Student: The target is the bacterial regulatory protein RecX: MKDKFKNPIPELVPDEVYIRLKEQNIIDEKAVRDYLIRKKFRELRSQKISAGDAIDYIREEYPYLQFDTIRKIVYQINKSNFS

The starting nanobody is: QVQLVESGGGLVQAGGSLRLSCAASGYLGGNYVMGWFRQAPGKEREGVAAMIDSTGLTLYADSVKGRFTISRDKGKNTVYLQMDSLKPEDTATYYCAALVFSRYRPIEEHWGQGTQVTVSS

This is the structural model for those sequences.
Amino acid sequence: MKDKFKNPIPELVPDEVYIRLKEQNIIDEKAVRDYLIRKKFRELRSQKISAGDAIDYIREEYPYLQFDTIRKIVYQINKSNFS
Amino acid sequence: QVQLVESGGGLVQAGGSLRLSCAASGYLGGNYVMGWFRQAPGKEREGVAAMIDSTGLTLYADSVKGRFTISRDKGKNTVYLQMDSLKPEDTATYYCAALVFSRYRPIEEHWGQGTQVTVSS
Repeated sequence: MKDKFKNPIPELVPDEVYIRLKEQNIIDEKAVRDYLIRKKFRELRSQKISAGDAIDYIREEYPYLQFDTIRKIVYQINKSNFS
Repeated sequence: QVQLVESGGGLVQAGGSLRLSCAASGYLGGNYVMGWFRQAPGKEREGVAAMIDSTGLTLYADSVKGRFTISRDKGKNTVYLQMDSLKPEDTATYYCAALVFSRYRPIEEHWGQGTQVTVSS
């Protein structure tokens, strides 16, 4: 049974808004995942953790992603996510 | 008193491009999501693309990902939908919408009047 009430981005939108977006089939899971990865990277970097160590830390939550994949996500290489 | 005004719809051949615009007049308040929804005759309305205002995070339906791009004009309450590689299946009335949320008021929905996009083969 799928948990359709879990909102992974509560700092951006309230649960009701997230649910409406999901019901309209416009929740882009990859975009949400990449947003969360970038958010965690910024938090770790603000704690003076090196970029390499921060990426390795993120890999603990996302073990199926390669180091270089996360590096591309956090530096937005070959992608435009905000413009 | 928020009003959303769409423009840019029309008739285009398959493989072509269109750019839709949606300008919000009035005060949207603190936090909102603006986006595009579409409805073809005999079908339920479906989401196309959305942008979360606070971060500019963009979200796309799977059916348009890689072909459509939502963007906004910095400093204006205006969003755009660049539609490339259009297919006959994209034919629909396209609506701009805004979901406004704040801790002082219920969630508000605002919808434009819609603009027709017709893609011929």

Tutor: Every structure and every effect on binding here is a computational prediction, with nothing measured.

Student: What does the first step, Leu57→Val with Leu99→Phe and Glu109→Val, do to the binder?

Tutor: In CDR2, Leu57 rests on the target's Ala31 and Tyr35. In CDR3, Leu99 grazes target Val17 and Arg20, and Glu109 forms a salt bridge with that arginine. Predicted binding is much weaker, so the starting design remains the baseline. No reliable pose emerges, though valine cannot pair with arginine's charge, which may contribute.

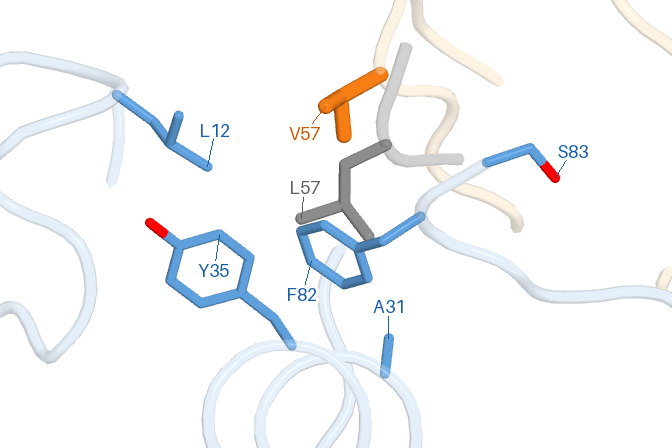
Leu57→Val is shown near target Ala31 and Tyr35, with the old side chain gray, the new one orange and target residues blue. Here and below, any dashes link polar atoms that lie close in one sampled model; some don't hold up in repeat predictions, and the text doesn't count them.

Student: What about Ser54→Trp with Leu57→Ile?

Tutor: Ser54, also in CDR2, just reaches target Leu12, while Leu57 lies on the helix bearing Ala31 and Tyr35. The pair is expected to hurt badly. The binder cannot be placed with confidence; tryptophan's bulk or isoleucine's branching near the backbone could be responsible.

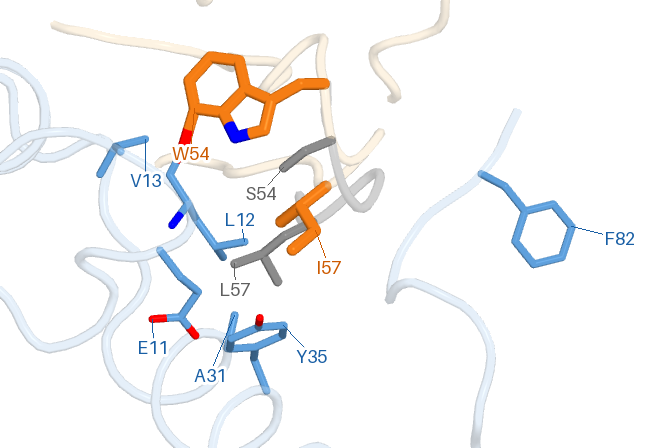
Ser54→Trp and Leu57→Ile appear with target Leu12, Ala31 and Tyr35.

Student: And Thr55→Val, Ile107→Arg and Glu109→Asp?

Tutor: Thr55 in CDR2 touches target Leu12, Ile107 in CDR3 meets target Glu16 and Val17, and Glu109 pairs with Arg20. The modelled interaction gets far weaker, leaving no trustworthy contacts. Plausibly, arginine is a poor neighbour for Val17 and Arg20, and the shorter aspartate struggles to reach its partner.

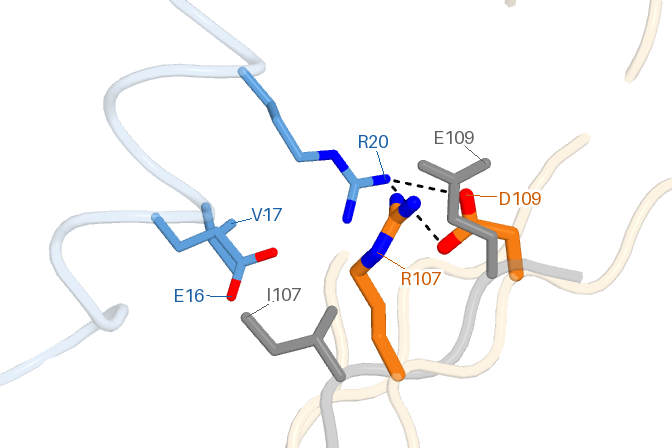
Ile107→Arg and Glu109→Asp are drawn with target Glu16, Val17 and Arg20.

Student: How do Ile52→Val, Gly56→Asn and Leu57→Thr fare?

Tutor: All sit in CDR2. Ile52 lies against target Leu12 and Val13, Gly56 brushes target Asn81 and Phe82, and Leu57 covers Ala31 and Tyr35. This step is predicted to weaken binding greatly. The pose is uncertain, but shortening Ile52 and Leu57 may leave those nonpolar surfaces less buried.

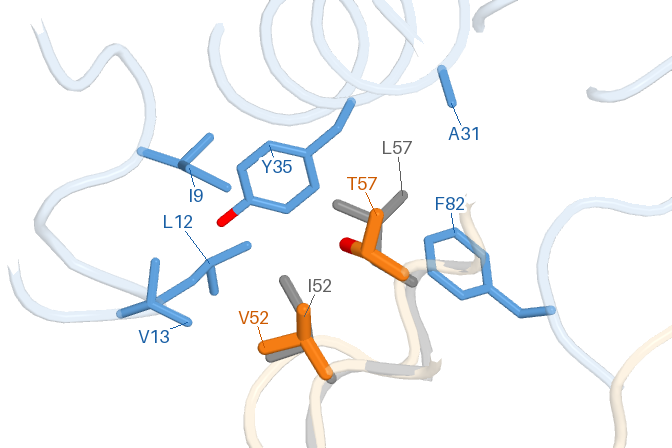
Ile52→Val and Leu57→Thr are overlaid on the earlier pose, near target Leu12, Val13, Ala31 and Tyr35.

Student: What happens with Leu59→Phe and Phe101→Tyr?

Tutor: Leu59 in CDR2 touches target Asp28, and Phe101 in CDR3 sits on target Val13, Pro14 and Val17. Predicted binding is stronger, and both mutations enter the baseline.

Phe59 spreads across target Ile26, Ile27, Asp28, Ala31 and Val32, where a loop meets a helix. Tyr101 keeps the old ring's contacts and adds a hydrogen bond to the backbone of target Leu12. A broad ring probably suits the first, mostly nonpolar patch, while tyrosine's hydroxyl adds a polar link without sacrificing packing. Their contributions cannot be separated.

Elsewhere, the binder's Tyr60 backbone bonds to target Asp28 and Leu99 settles against Arg20. Target Gln24 trades its hydrogen bond with binder Gly47 for one with Glu109.

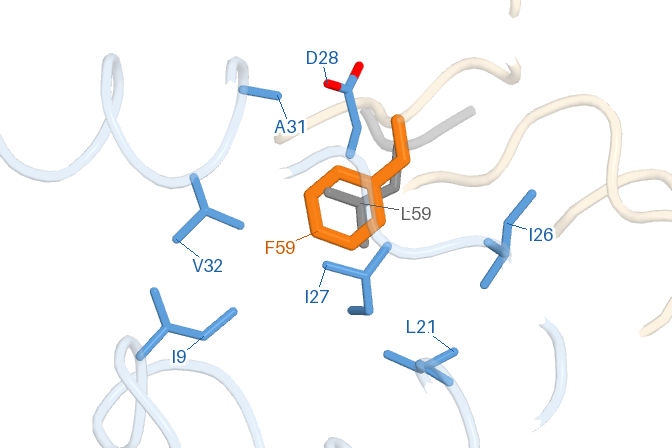
Leu59→Phe is shown with target Ile26, Ile27, Asp28, Ala31 and Val32.

Student: From there, what of Phe59→Ser with Glu109→Trp?

Tutor: Phe59 covers that patch, while Glu109 engages target Arg20 and Gln24. The modelled interaction gets much weaker. Ser59 hydrogen-bonds to the backbone of target Ile26 and Asp28 and touches Ile27, and Trp109 lies on target Leu21 and Gln24. These contacts apparently cannot replace the ring's packing, the salt bridge and binder Tyr60's backbone bond, which all disappear.

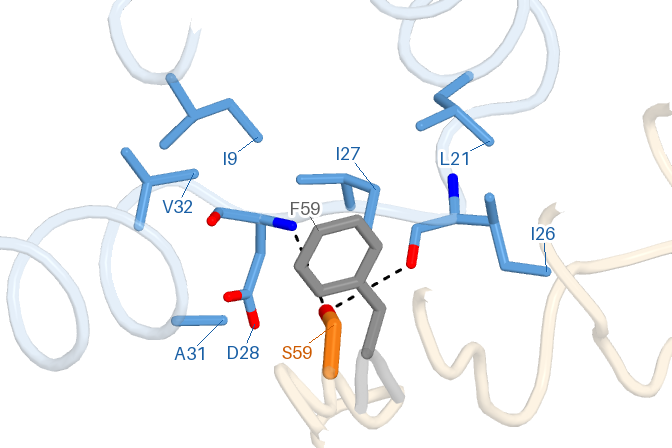
Phe59→Ser appears with target Ile26, Ile27 and Asp28.

Student: What about Phe59→Ile, Tyr101→Leu and Ile107→Met?

Tutor: Phe59 sits around target Ile27, Tyr101 spans target Leu12 to Val17, and Ile107 meets Glu16 and Val17. Predicted binding is far weaker, with no dependable pose. The replacements are all hydrophobic, so the loss may lie in shape or in tyrosine's hydrogen bond.

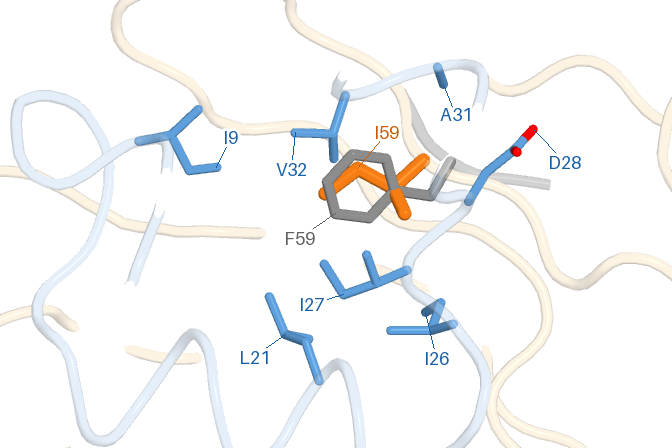
Phe59→Ile is drawn with target Ile27, Ala31 and Val32.

Student: And Phe59→Ile with Ile107→Ser, leaving Tyr101 alone?

Tutor: The old side chains again cover the target's Ile27 patch and its Glu16 and Val17. This too is expected to hurt severely. No convincing pose results, but keeping Tyr101 evidently cannot offset what is probably lost nonpolar contact.

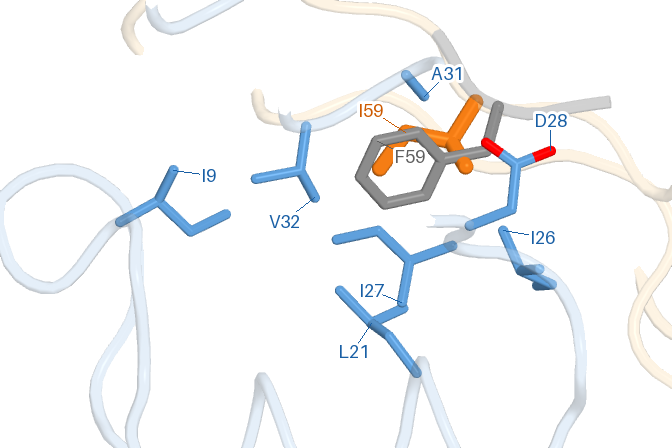
Phe59→Ile is shown beside target Ile26, Ile27 and Asp28.

Student: What do Phe59→Leu and Ile107→Leu do?

Tutor: Phe59 reaches from target Ile26 to Val32, and Ile107 rests on target Glu16 and Val17. The step is predicted to weaken binding sharply. Leu107 keeps those partners, but Leu59 touches only Asp28, and binder Val33 and Leu99 lose their packing on target Leu21 and Arg20, respectively. The missing ring is the likelier cause.

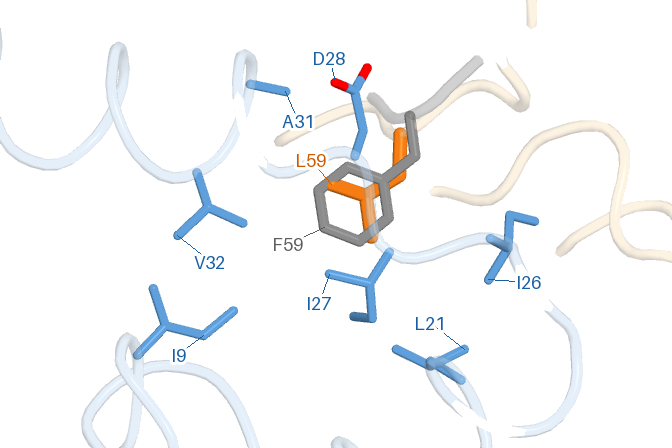
Phe59→Leu appears with target Ile26, Asp28 and Val32.

Student: How about Ile52→Ala with Phe59→Tyr?

Tutor: Ile52 leans on target Leu12 and Val13, and Phe59 on the Ile27 patch. Predicted binding is much weaker, and the arrangement is unresolved. Alanine may be too small, or tyrosine's hydroxyl may be unwelcome among nonpolar side chains.

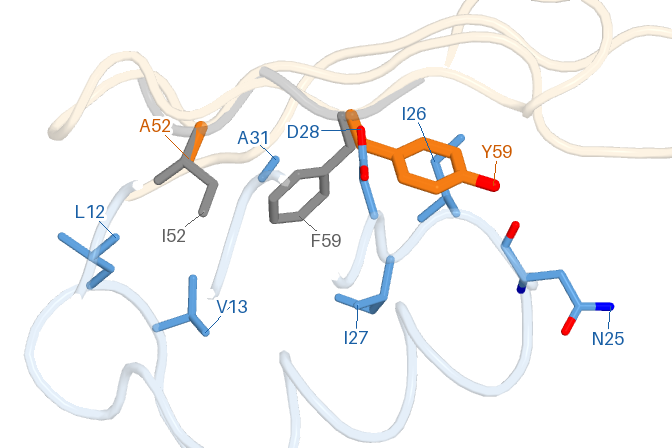
Ile52→Ala and Phe59→Tyr are overlaid on the earlier pose, near target Leu12, Val13, Ile27 and Asp28.

Student: And Ile52→Val with Leu57→Thr, this time keeping Gly56?

Tutor: In this baseline, Ile52 contacts target Leu12 and Val13, and Leu57 contacts target Tyr35. The modelled interaction gets far weaker. Val52 only skims its partners, although Thr57 touches Leu12 and Tyr35. Binder Phe59 loses Ile26, Asp28 and Val32, and binder Asp62 approaches the like-charged target Asp28. Smaller side chains here seem to unsettle the neighbouring interface.

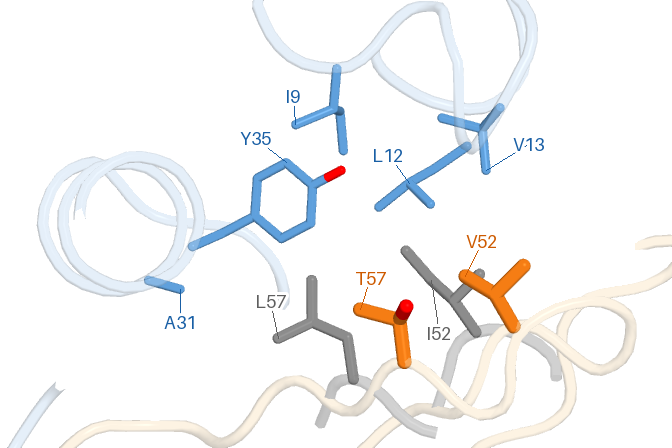
Ile52→Val and Leu57→Thr are drawn with target Leu12, Val13 and Tyr35.

Student: What comes of Val33→Ile, Phe59→Thr and Leu99→Arg?

Tutor: Val33 in CDR1 touches target Leu21, Phe59 covers the Ile27 patch, and Leu99 lies on target Val17, Arg20 and Leu21. These mutations are expected to hurt greatly. Without a credible pose the reason is a guess, but they remove the ring and could put a positive charge beside Arg20.

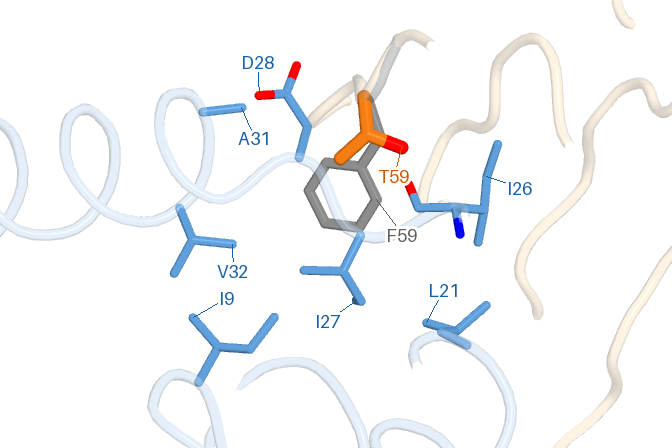
Phe59→Thr is overlaid on the earlier pose, near target Ile27, Ala31 and Val32.

Student: What about Thr58→Leu, Tyr104→Gly and Ile107→Leu?

Tutor: Thr58 in CDR2 grazes target Asp28 and Ala31, Tyr104 in CDR3 has no consistent partner, and Ile107 rests on target Glu16 and Val17. The step is predicted to strengthen binding, and all three mutations join the baseline.

Leu58 lies against the target's C-terminal Asn81, Phe82 and Ser83, and its backbone hydrogen-bonds to Asn81. Binder Gly56 pairs backbone to backbone with Ser83, Leu57 gains Phe82, and framework Phe37 gains target Ile26. Gly104 makes no lasting contact, Leu107 touches the target only lightly, and Glu109 loses its bond to Gln24. Leucine's larger nonpolar surface may help the target's tail settle along CDR2, though no mutation is tested alone.

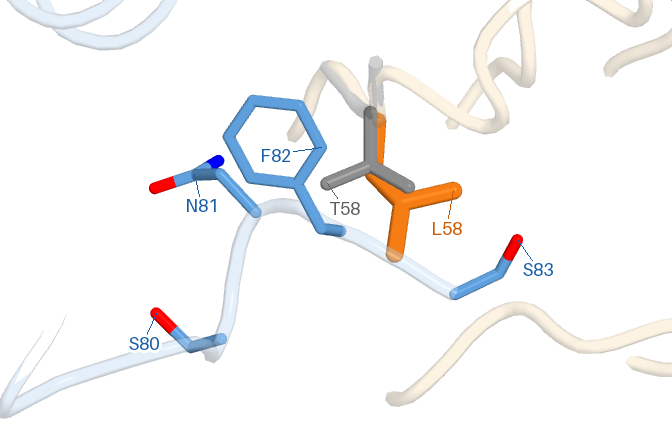
Thr58→Leu is shown with target Asn81, Phe82 and Ser83.

Student: How do Thr55→Val and Arg105→Lys compare with that?

Tutor: Thr55 now brushes target Leu12 and Phe82, and Arg105 in CDR3 has no stable contact. Predicted binding is about the same, so the baseline stays. Val55 rests on Leu12, Lys105 grazes target Glu16, and Leu57 shifts from Phe82 to Ala31. The added packing may offset the loss of some backbone bonds to the tail.

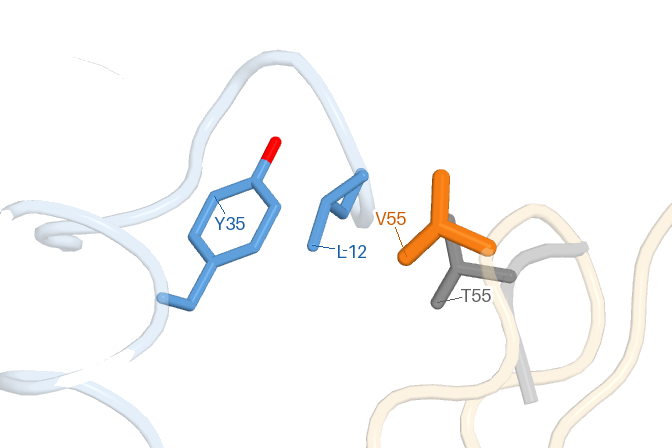
Thr55→Val appears with target Leu12 and Tyr35.

Student: And Asp53→Ser with Thr55→Val?

Tutor: Asp53 in CDR2 has no regular partner, and Thr55 skims target Leu12 and Phe82. The modelled interaction is essentially unchanged, and neither is kept. Ser53 stays unengaged, Val55 meets Leu12, and the target's tail again loses backbone bonds, suggesting a similar trade.

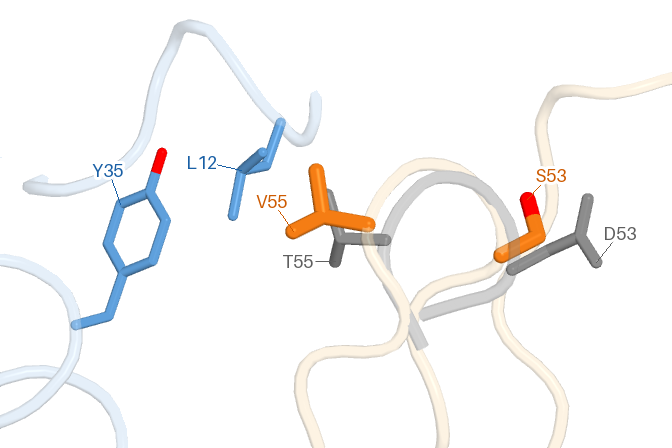
Asp53→Ser and Thr55→Val are drawn with target Leu12 and Tyr35.

Student: What if Met51→Glu accompanies Thr55→Val and Arg105→Lys?

Tutor: Met51 in CDR2 touches target Ser83, Thr55 grazes Leu12 and Phe82, and Arg105 is unengaged. This is expected to make little difference, so the baseline holds. Glu51 and Val55 find no steady partner, and Lys105 brushes target Glu16. Binder Ile52 loses Val13 and some tail contacts go, while Leu57 gains Ala31 and Leu107 gains Glu16. The contacts don't clearly explain the even result.

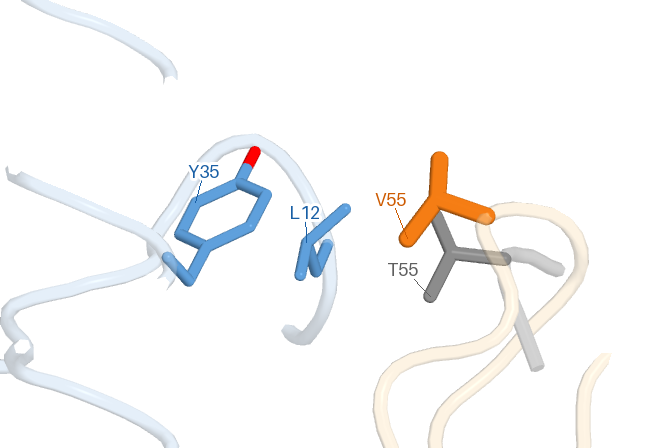
Thr55→Val is shown beside target Leu12 and Tyr35.

Student: And Met51→Glu with Asp53→Ser and Thr55→Val?

Tutor: Met51 rests on target Ser83, Asp53 lacks a partner, and Thr55 just reaches target Leu12 and Phe82. Predicted binding stays level, and the baseline is retained. Glu51 hydrogen-bonds to Ser83, Val55 lies on Leu12, and Ser53 remains free. These positions are probably peripheral enough to accept different chemistry.

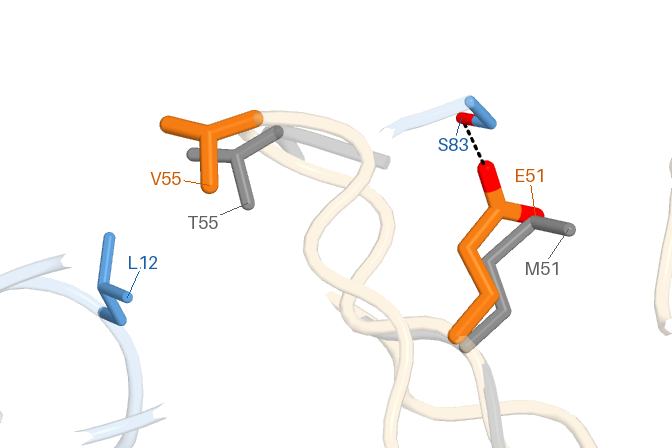
Met51→Glu and Thr55→Val appear with target Leu12 and Ser83.

Student: Which design is best overall?

Tutor: The one carrying Thr58→Leu, Leu59→Phe, Phe101→Tyr, Tyr104→Gly and Ile107→Leu. Its predicted binding is far stronger than the starting design's, with moderate confidence in the modelled interface.

Its sequence is: QVQLVESGGGLVQAGGSLRLSCAASGYLGGNYVMGWFRQAPGKEREGVAAMIDSTGLLFYADSVKGRFTISRDKGKNTVYLQMDSLKPEDTATYYCAALVYSRGRPLEEHWGQGTQVTVSS

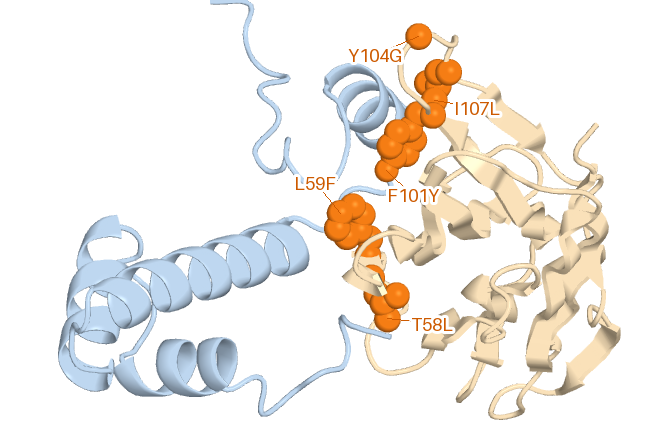
The final complex shows the target in pale blue and the binder in pale orange, with side chains that differ from the start as orange spheres.

Student: So what does this target want from a binder?

Tutor: The predictions favor aromatic rings at binder positions 59 and 101: phenylalanine on target Ile27, Asp28, Ala31 and Val32, and tyrosine on target Val13, Pro14 and Val17, bonded to Leu12's backbone. They favor large aliphatic side chains in CDR2, with Ile52 on target Val13, Leu57 on target Tyr35 and Phe82, and Leu58 along the tail. Binder Val33 and Leu99 cover target Leu21, while binder Glu109 and Lys65 supply opposite charges for target Arg20 and Asp28.

Binder positions 51, 53, 55 and 105 tolerate the substitutions tried. The predictions disfavor designs that replace Phe59, shrink Ile52, put a beta-branched residue at 57, or give up Leu99 or Glu109, although each warning rests on mutations made in combination.